Antibody mutations against a PqqD family peptide chaperone

The target is the HPr-rel-A system PqqD family peptide chaperone from Lamprocystis.

Target sequence: MKGTTPGGDRYLSPADTRVVATWGAESSVYCRRTGDTHLLSILPAELLAMLPPEPTDLETITTRMARSCAQPVTPEWTARIRSMLDELVRLELVDRLPE

Starting antibody Fv, with VH and VL each numbered sequentially: VH: EVQLVESGGGLVQPGGSLRLSCAASGYTITDYNSHWVRQAPGKGLEWIGGIEAKKGETIFSPKFKGRFTISADTSKNTAYLQMNSLRAEDTAVYYCARSGIGPYFDYWGQGTLVTVSS VL: DIQMTQSPSSLSASVGDRVTITCRASSSSFLSLAHWYQQKPGKAPKLLIYSTVVLQSGVPSRFSGSRSGTDFTLTISSLQPEDFATYYCQQYDSSSSLFTFGQGTKVEIK

Predicted starting complex, target first:
Amino acid sequence: MKGTTPGGDRYLSPADTRVVATWGAESSVYCRRTGDTHLLSILPAELLAMLPPEPTDLETITTRMARSCAQPVTPEWTARIRSMLDELVRLELVDRLPE
Amino acid sequence: EVQLVESGGGLVQPGGSLRLSCAASGYTITDYNSHWVRQAPGKGLEWIGGIEAKKGETIFSPKFKGRFTISADTSKNTAYLQMNSLRAEDTAVYYCARSGIGPYFDYWGQGTLVTVSS
Amino acid sequence: DIQMTQSPSSLSASVGDRVTITCRASSSSFLSLAHWYQQKPGKAPKLLIYSTVVLQSGVPSRFSGSRSGTDFTLTISSLQPEDFATYYCQQYDSSSSLFTFGQGTKVEIK
Repeated sequence: MKGTTPGGDRYLSPADTRVVATWGAESSVYCRRTGDTHLLSILPAELLAMLPPEPTDLETITTRMARSCAQPVTPEWTARIRSMLDELVRLELVDRLPE
Repeated sequence: EVQLVESGGGLVQPGGSLRLSCAASGYTITDYNSHWVRQAPGKGLEWIGGIEAKKGETIFSPKFKGRFTISADTSKNTAYLQMNSLRAEDTAVYYCARSGIGPYFDYWGQGTLVTVSS
Repeated sequence: DIQMTQSPSSLSASVGDRVTITCRASSSSFLSLAHWYQQKPGKAPKLLIYSTVVLQSGVPSRFSGSRSGTDFTLTISSLQPEDFATYYCQQYDSSSSLFTFGQGTKVEIK
């Protein structure tokens, strides 16, 4: 079905993820799916907090994070956001939906 | 539906103590952080401290460290603010609030008034 | 420690006006984001915008947030009578674990 947008997986935070904020430079996040608790630095934690409930493509996520942080959208910024998303997917805190 | 309901406010004399409760519903307090924020009449918001409910760890604004303690009872899904050695300047509406992954307060209770007066 | 300085402390405007409220943070880190709350008289604060730009669910689209360096801005594109309230900005300083509010901006409808 639908609109095939070339060049992009979409991302969402699954409904069964649990979120526990923590003090200091890191956030503690409990994942109900895996039973693991993860420590996230501030930027990945903000990325996770900003993810909308509907599947969202990388360009939209990258641009929103750039606006939030007053950073230009550069290849380096995009690579940084992609790397953080890939790690969050590996931890099962974010689902990646292929085209 | 997420709700937070504060209780335990009232009139207390200087030097006295009071315990406030924040009963949470629609979520489990061990999945979030609970915070206390106060507002003196006609003044702005002032963060007191919070509790990381999963580990029971607390952090306070330096202004309140030593006089106030924060605790939680997970079986009642309730957080508490114990206030000791109260002064007139502690007169305020006391709110409880929740934070999740981000360091901002997405839900607030309605507040409970504490009046410290002879 | 982060200090948040809001301006103006109060303003009066007419229905339909564009309103801008500014918070200046003492931190220069791009990781220092701002969050905005609305408080109506006798009520608890309500989250409007988090992470500088993200509208909380149920908040009208006339509200928006933006940033330039350490200056954070809340904009109401077309002021409505129900927007009479006090607005607060807030940050979190991860090095000190402190939550800090601005002093507030009271918006009065003419």

All structures and binding effects described here are computed predictions, not measurements.

Trial 1. What does VL Leu31→Ala do in CDR-L1? Result: It is predicted to boost binding and becomes the baseline. Leucine lies against target Ile42 and Leu43, while alanine keeps only Leu43. Contacts around target Trp23 also shift, with VH Pro103 and VL Tyr92 replacing VH Glu52 and Ile59. The smaller side chain may let the antibody settle differently.

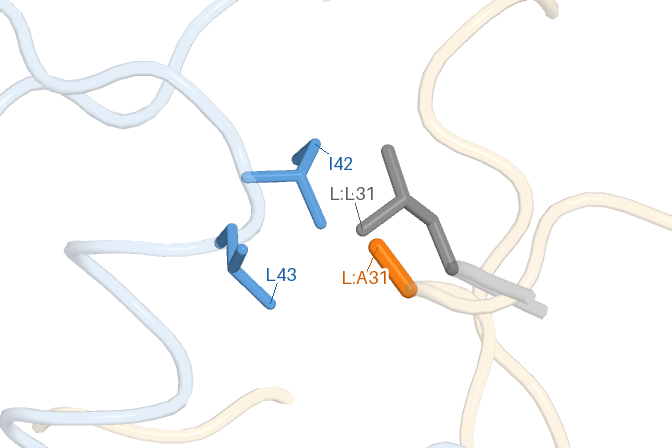
VL Leu31→Ala beside target Ile42 and Leu43, with the old side chain gray, the new one orange and target residues blue. These views use one predicted model apiece and draw its polar contacts as dashes; a bond that most other predictions lack is treated as absent in the text.

Trial 2. How does VL Thr52→Ile fare in CDR-L2? Result: The modelled interaction gets much weaker. Threonine rests against target Ser68, whereas the isoleucine variant cannot be placed reliably on the target. Added bulk or the lost hydroxyl could be responsible. The baseline keeps threonine.

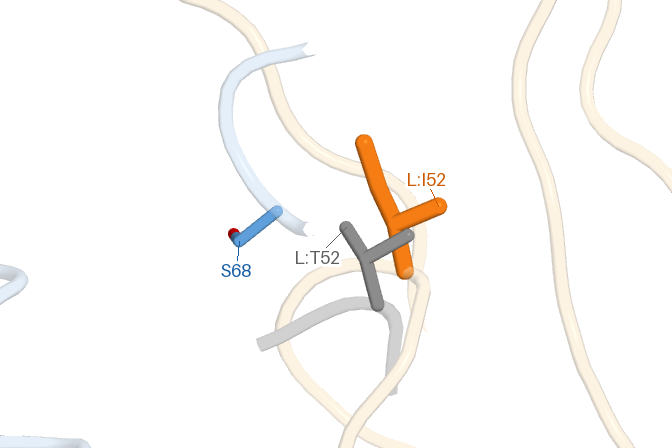
VL Thr52→Ile near target Ser68.

Trial 3. What follows from VL Ser94→Ala in CDR-L3? Result: This is expected to hurt and is not kept. Serine grazes target Gly24, Ala25 and Ile42, while alanine sits against Ile42. That nonpolar contact apparently does not make up for removing a polar group.

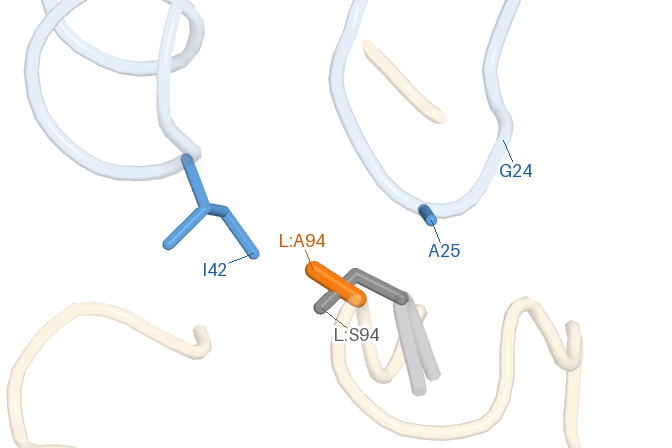
VL Ser94→Ala with target Gly24, Ala25 and Ile42.

Trial 4. What happens with VH Gly102→Asn in CDR-H3? Result: It is predicted to diminish binding sharply, so glycine stays. Glycine only brushes target Trp23 and Ala49. Asparagine contacts Ala49 and hydrogen-bonds to target Glu46, but the contacts around Trp23 rearrange and VL Arg67 loses its bond to the target Ser68 backbone. The loop may need glycine's small size or backbone freedom.

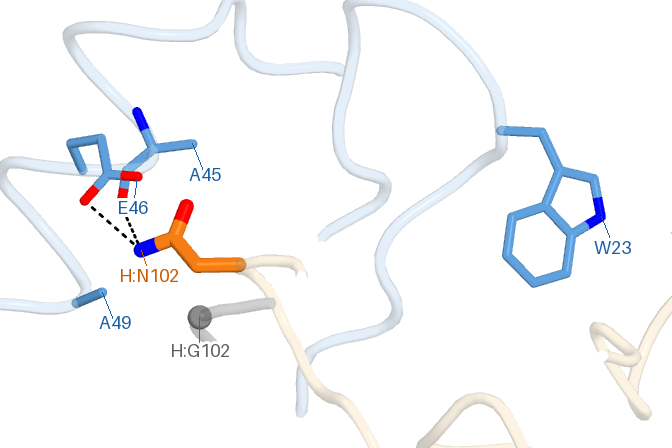
VH Gly102→Asn among target Trp23, Ala45, Glu46 and Ala49.

Trial 5. Does VL Ser97→Ala in CDR-L3 matter? Result: Predicted binding is essentially unchanged, and the baseline retains serine. Serine lightly touches target Gly24 and Ala25, and alanine rests against Gly24. The hydroxyl seems to contribute little in this baseline.

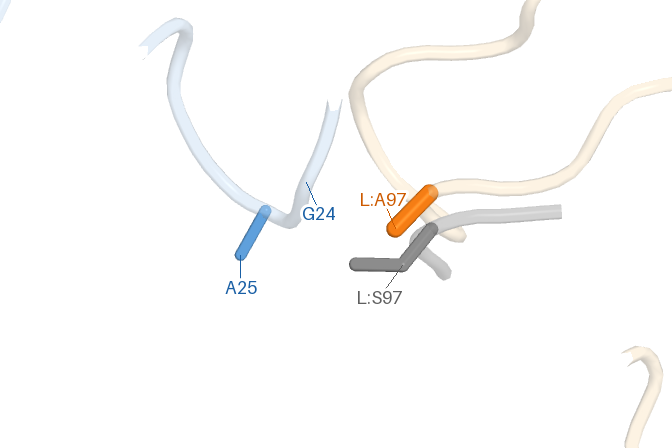
VL Ser97→Ala beside target Gly24 and Ala25.

Trial 6. What is the effect of VH Gly102→Tyr? Result: The variant is expected to be a much weaker binder and is dropped. Glycine's faint contacts with target Trp23 and Ala49 give way to a complex with no dependable arrangement. As with asparagine, there may be too little room for the side chain.

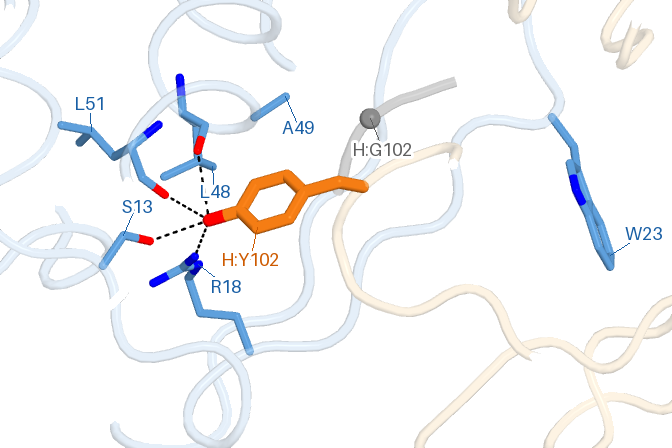
VH Gly102→Tyr with target Ser13, Arg18, Trp23, Leu48, Ala49 and Leu51.

Trial 7. How does VH Gly102→Phe + VL Ser94→Asn compare with the baseline? Result: Modelled binding becomes far weaker, and neither mutation is kept. The original residues touch the target only lightly, near Trp23 and Ala25 respectively, yet the variant has no trustworthy placement. The other replacements of VH Gly102 make phenylalanine a suspect, but the two effects cannot be separated.

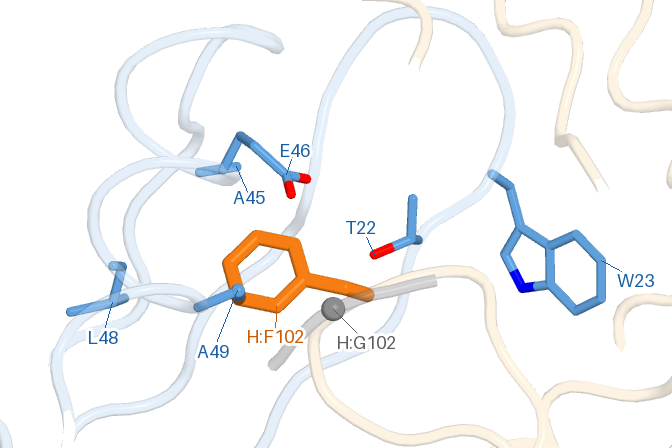
VH Gly102→Phe with target Thr22, Trp23, Ala45, Glu46, Leu48 and Ala49.

Trial 8. What about VL Phe30→Val + VL Val53→Tyr? Result: The pair is expected to hurt greatly and is discarded. In CDR-L1, Phe30 fills a largely nonpolar patch of target Leu43, Cys69, Gln71 and Trp77. In CDR-L2, Val53 meets target Arg67 and Ser68. The variant's position is uncertain, and underfilling the first site or crowding the second could be the cause.

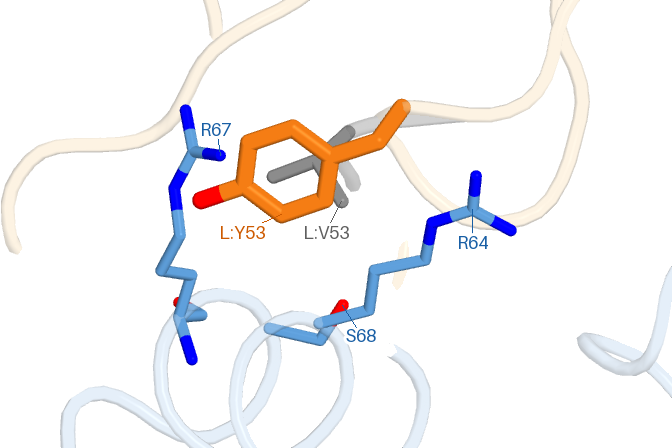
VL Val53→Tyr beside target Arg64, Arg67 and Ser68.

Trial 9. What does VH Asn33→Ile change in CDR-H1? Result: The modelled interaction gets weaker, so asparagine remains. Its amide hydrogen-bonds to the backbone of target Ala21. Isoleucine touches Ala21 and Trp23 but cannot make that side-chain bond. Although VH Ile101 gains a backbone bond to target Thr22, this strand edge seems to prefer a polar partner.

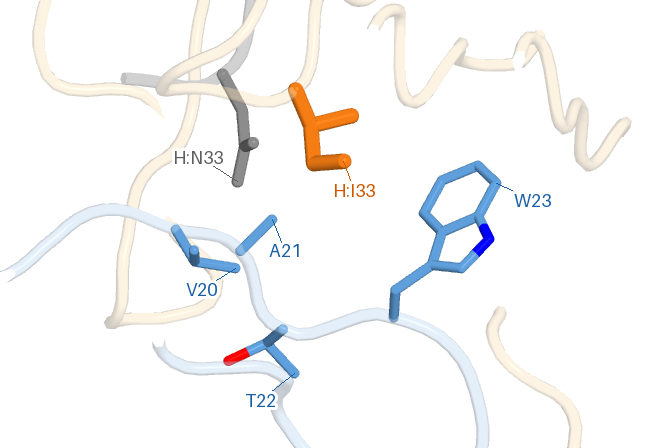
VH Asn33→Ile along target Val20, Ala21, Thr22 and Trp23.

Trial 10. How does VL Ser94→Tyr perform? Result: It is expected to make little difference and is not adopted here. Where serine makes glancing contacts, tyrosine lies against target Ala25, Ile42 and Glu46, hydrogen-bonding to Glu46 and, through its backbone, to Ala25. Contacts around target Trp23 also shift. The contacts alone do not explain the lack of gain.

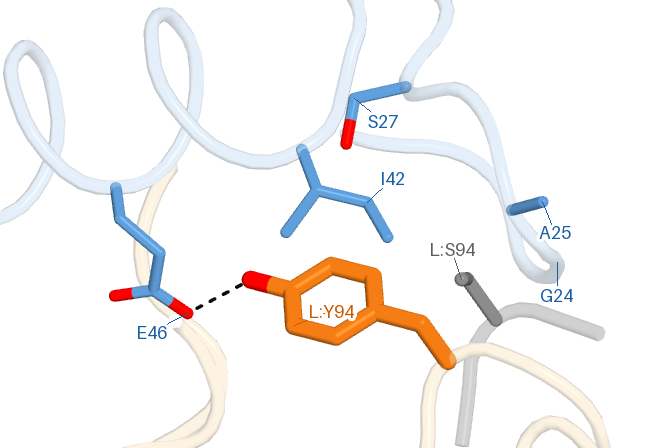
VL Ser94→Tyr with target Gly24, Ala25, Ser27, Ile42 and Glu46.

Trial 11. What comes of VL Phe30→His? Result: A large loss of binding is predicted, and phenylalanine stays. Its fit against target Leu43, Cys69, Gln71 and Trp77 gives way to an unreliable model of the complex. Histidine is smaller and more polar, so this result, like the pair containing valine, is consistent with a patch that wants a large hydrophobic ring.

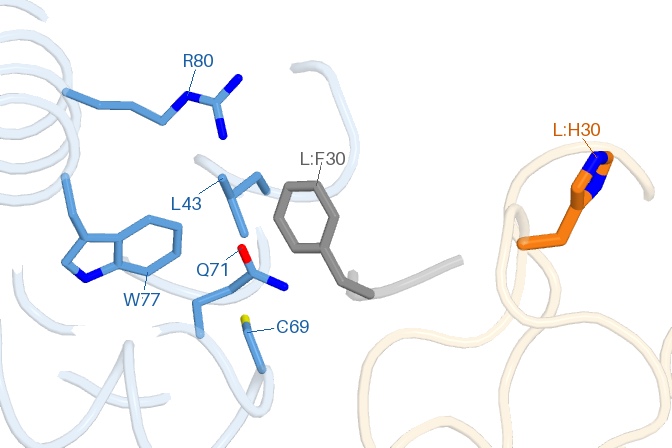
VL Phe30→His, laid onto the earlier design's pose, with target Leu43, Cys69, Gln71, Trp77 and Arg80.

Trial 12. What is the outcome of VH Asp31→Asn in CDR-H1? Result: It is predicted to diminish binding and is set aside. Aspartate forms salt bridges with target Arg18 and Arg32, whereas neutral asparagine merely skims target Val19 and Val20. Since the two side chains are similar in size, the negative charge is probably what counts.

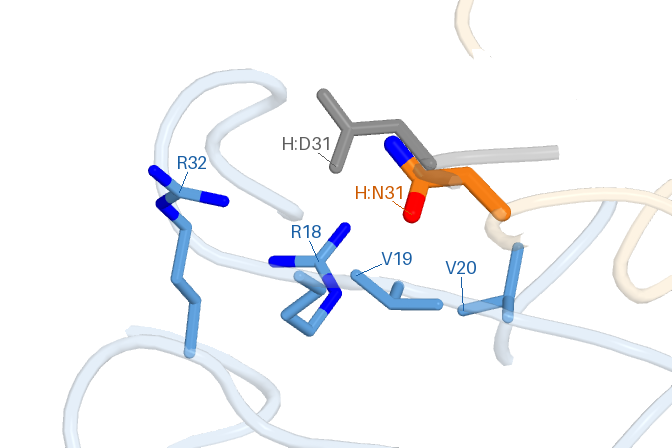
VH Asp31→Asn near target Arg18, Val19, Val20 and Arg32.

Trial 13. How does VH Pro103→Arg in CDR-H3 turn out? Result: The modelled interaction gets stronger, and this variant becomes the baseline. Proline touches target Trp23 and Glu46. Arginine instead lies along target Ala21 and hydrogen-bonds to Ser27 and the backbones of Thr22 and Glu26. Its long reach and hydrogen-bond donors appear well suited to this target loop, while VH Asn33 and His35 gain contact with Trp23.

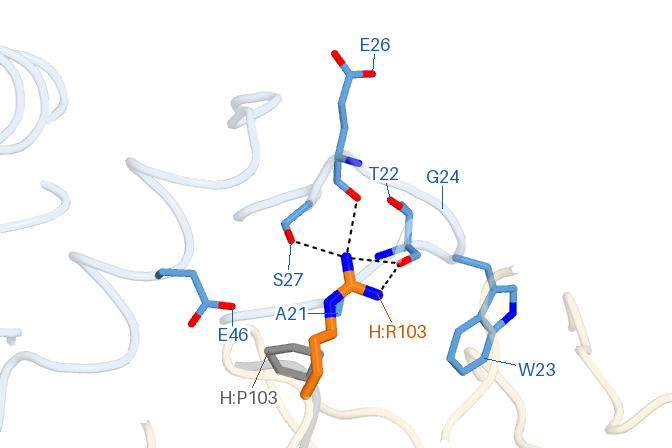
VH Pro103→Arg with target Ala21, Thr22, Trp23, Gly24, Glu26, Ser27 and Glu46.

Trial 14. What does VH Ile59→Thr + VL Tyr50→Trp do? Result: This variant is expected to be a far weaker binder, and the baseline stands. Threonine in CDR-H2 keeps isoleucine's contact with target Trp23. Tryptophan in the VL framework presses against target Ala49 and Met50, which tyrosine only grazes. Elsewhere, VH Asp31 loses its salt bridge to target Arg18. The antibody may have shifted, but neither mutation can be singled out.

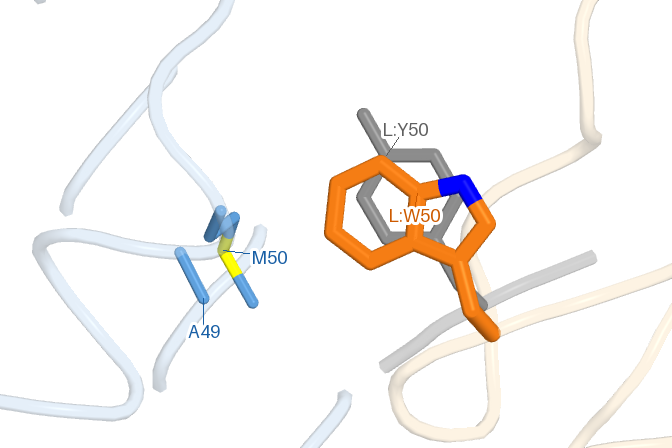
VL Tyr50→Trp beside target Ala49 and Met50.

Trial 15. What follows from VH Ile101→Ala + VH Arg103→Asn? Result: Together they are predicted to diminish binding greatly, and both are rejected. Isoleucine in CDR-H3 nestles among target Val19, Ser27, Ala45, Leu48 and Ala49, but alanine reaches only Val19. Asparagine makes no lasting contact in place of arginine's hydrogen bonds. Both losses plausibly matter, in unknown proportions.

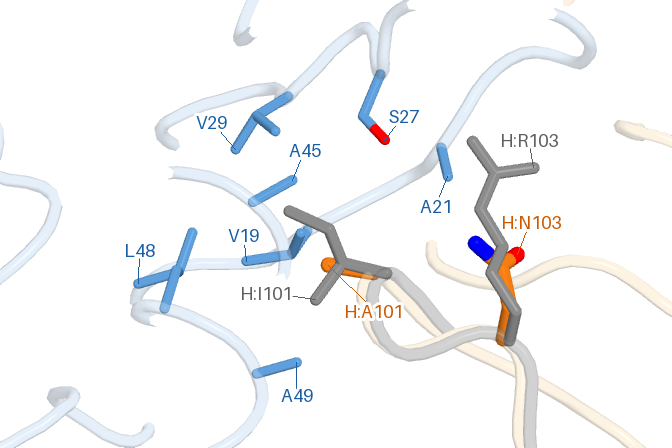
VH Ile101→Ala + VH Arg103→Asn with target Val19, Ala21, Ser27, Val29, Ala45, Leu48 and Ala49.

Trial 16. How does VH Ile101→Phe compare? Result: It is expected to hurt, so isoleucine is retained. Phenylalanine keeps the contacts with target Ser27, Ala45, Leu48 and Ala49 and reaches Val29 and Leu40, but loses Val19. This mostly hydrophobic pocket may suit a medium, branched side chain better than a flat ring.

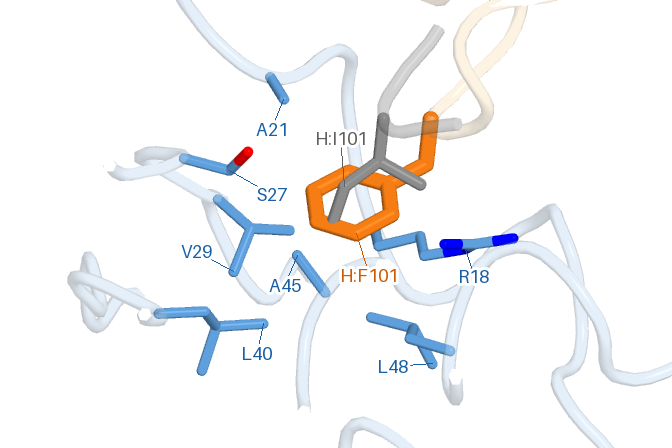
VH Ile101→Phe among target Arg18, Ala21, Ser27, Val29, Leu40, Ala45 and Leu48.

Trial 17. What happens with VL Leu33→Pro + VL Ser94→Tyr? Result: The pair is predicted to boost binding, and both enter the baseline. In CDR-L1, proline keeps leucine's contact with target Glu46 but gives up Ser68 and Cys69. Tyrosine retains serine's contacts with target Ala25 and Ile42 and adds a hydrogen bond to Glu46. VH Arg103 gains a bond to the target Gly24 backbone, and VL Tyr50 and Ser51 meet target Met50, while VL Val53 leaves target Arg67 and Ser68. Tyrosine alone makes little predicted difference in trial 10, but the baseline has since changed, so neither mutation gets sole credit.

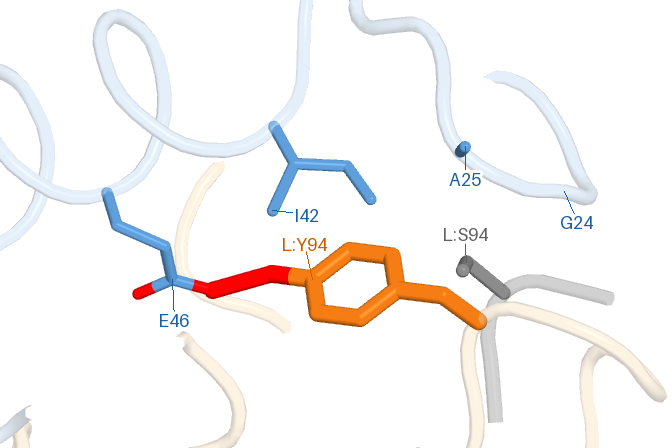
VL Ser94→Tyr with target Gly24, Ala25, Ile42 and Glu46.

Trial 18. What is the effect of VL Tyr94→Ala? Result: The modelled interaction gets weaker, and tyrosine stays. Alanine touches only target Ala25, losing Ile42 and the hydrogen bond to Glu46, while VL Phe30 parts from target Gln71. Alanine also trails serine in trial 3, which suggests that a hydroxyl is useful here.

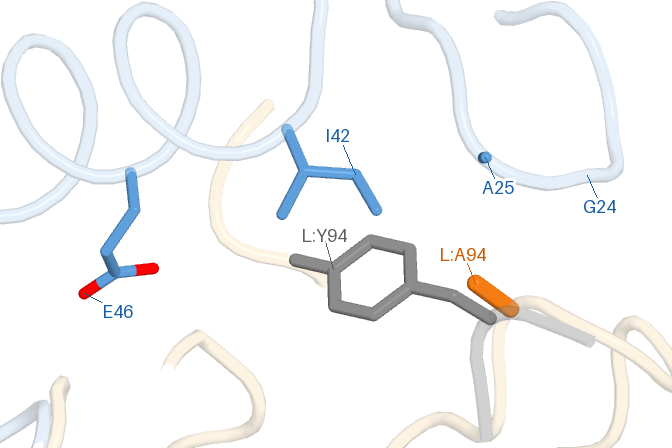
VL Tyr94→Ala with target Gly24, Ala25, Ile42 and Glu46.

The best design overall is that of trial 17, carrying VH Pro103→Arg + VL Leu31→Ala + VL Leu33→Pro + VL Ser94→Tyr. It is expected to be a much stronger binder than the starting antibody, and its interface is modelled with confidence.

Final sequence: VH: EVQLVESGGGLVQPGGSLRLSCAASGYTITDYNSHWVRQAPGKGLEWIGGIEAKKGETIFSPKFKGRFTISADTSKNTAYLQMNSLRAEDTAVYYCARSGIGRYFDYWGQGTLVTVSS VL: DIQMTQSPSSLSASVGDRVTITCRASSSSFASPAHWYQQKPGKAPKLLIYSTVVLQSGVPSRFSGSRSGTDFTLTISSLQPEDFATYYCQQYDYSSSLFTFGQGTKVEIK

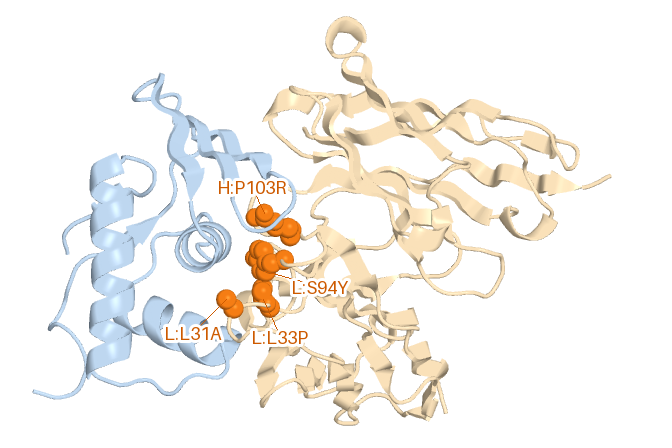
The whole final complex, with the target pale blue, the antibody pale orange and side chains that differ from the start as orange spheres.

What does this target want from a binder? The predictions favor hydrophobic side chains of the appropriate shape: isoleucine at VH 101 among target Val19, Ala45, Leu48 and Ala49, and phenylalanine at VL 30 against target Leu43, Cys69 and Trp77. Target Trp23 is enclosed by VH Asn33, His35, Glu52 and Ile59 and VL Phe99.

They also favor well-matched polar groups: a negative charge at VH 31 facing target Arg18 and Arg32, asparagine at VH 33 for the target Ala21 backbone, arginine at VH 103 for the stretch from target Thr22 to Ser27, and threonine at VL 52 beside target Ser68. Alanine is preferred to leucine at VL 31. Tyrosine at VL 94, reaching target Glu46, is favored together with proline at VL 33.

The predictions argue against replacing VH Gly102 with a larger residue, putting a ring at VH 101, making VL 30 polar, neutralizing VH 31, or placing nonpolar residues at VH 33, VL 52 or VL 94. Extra contacts alone are no guarantee of stronger predicted binding.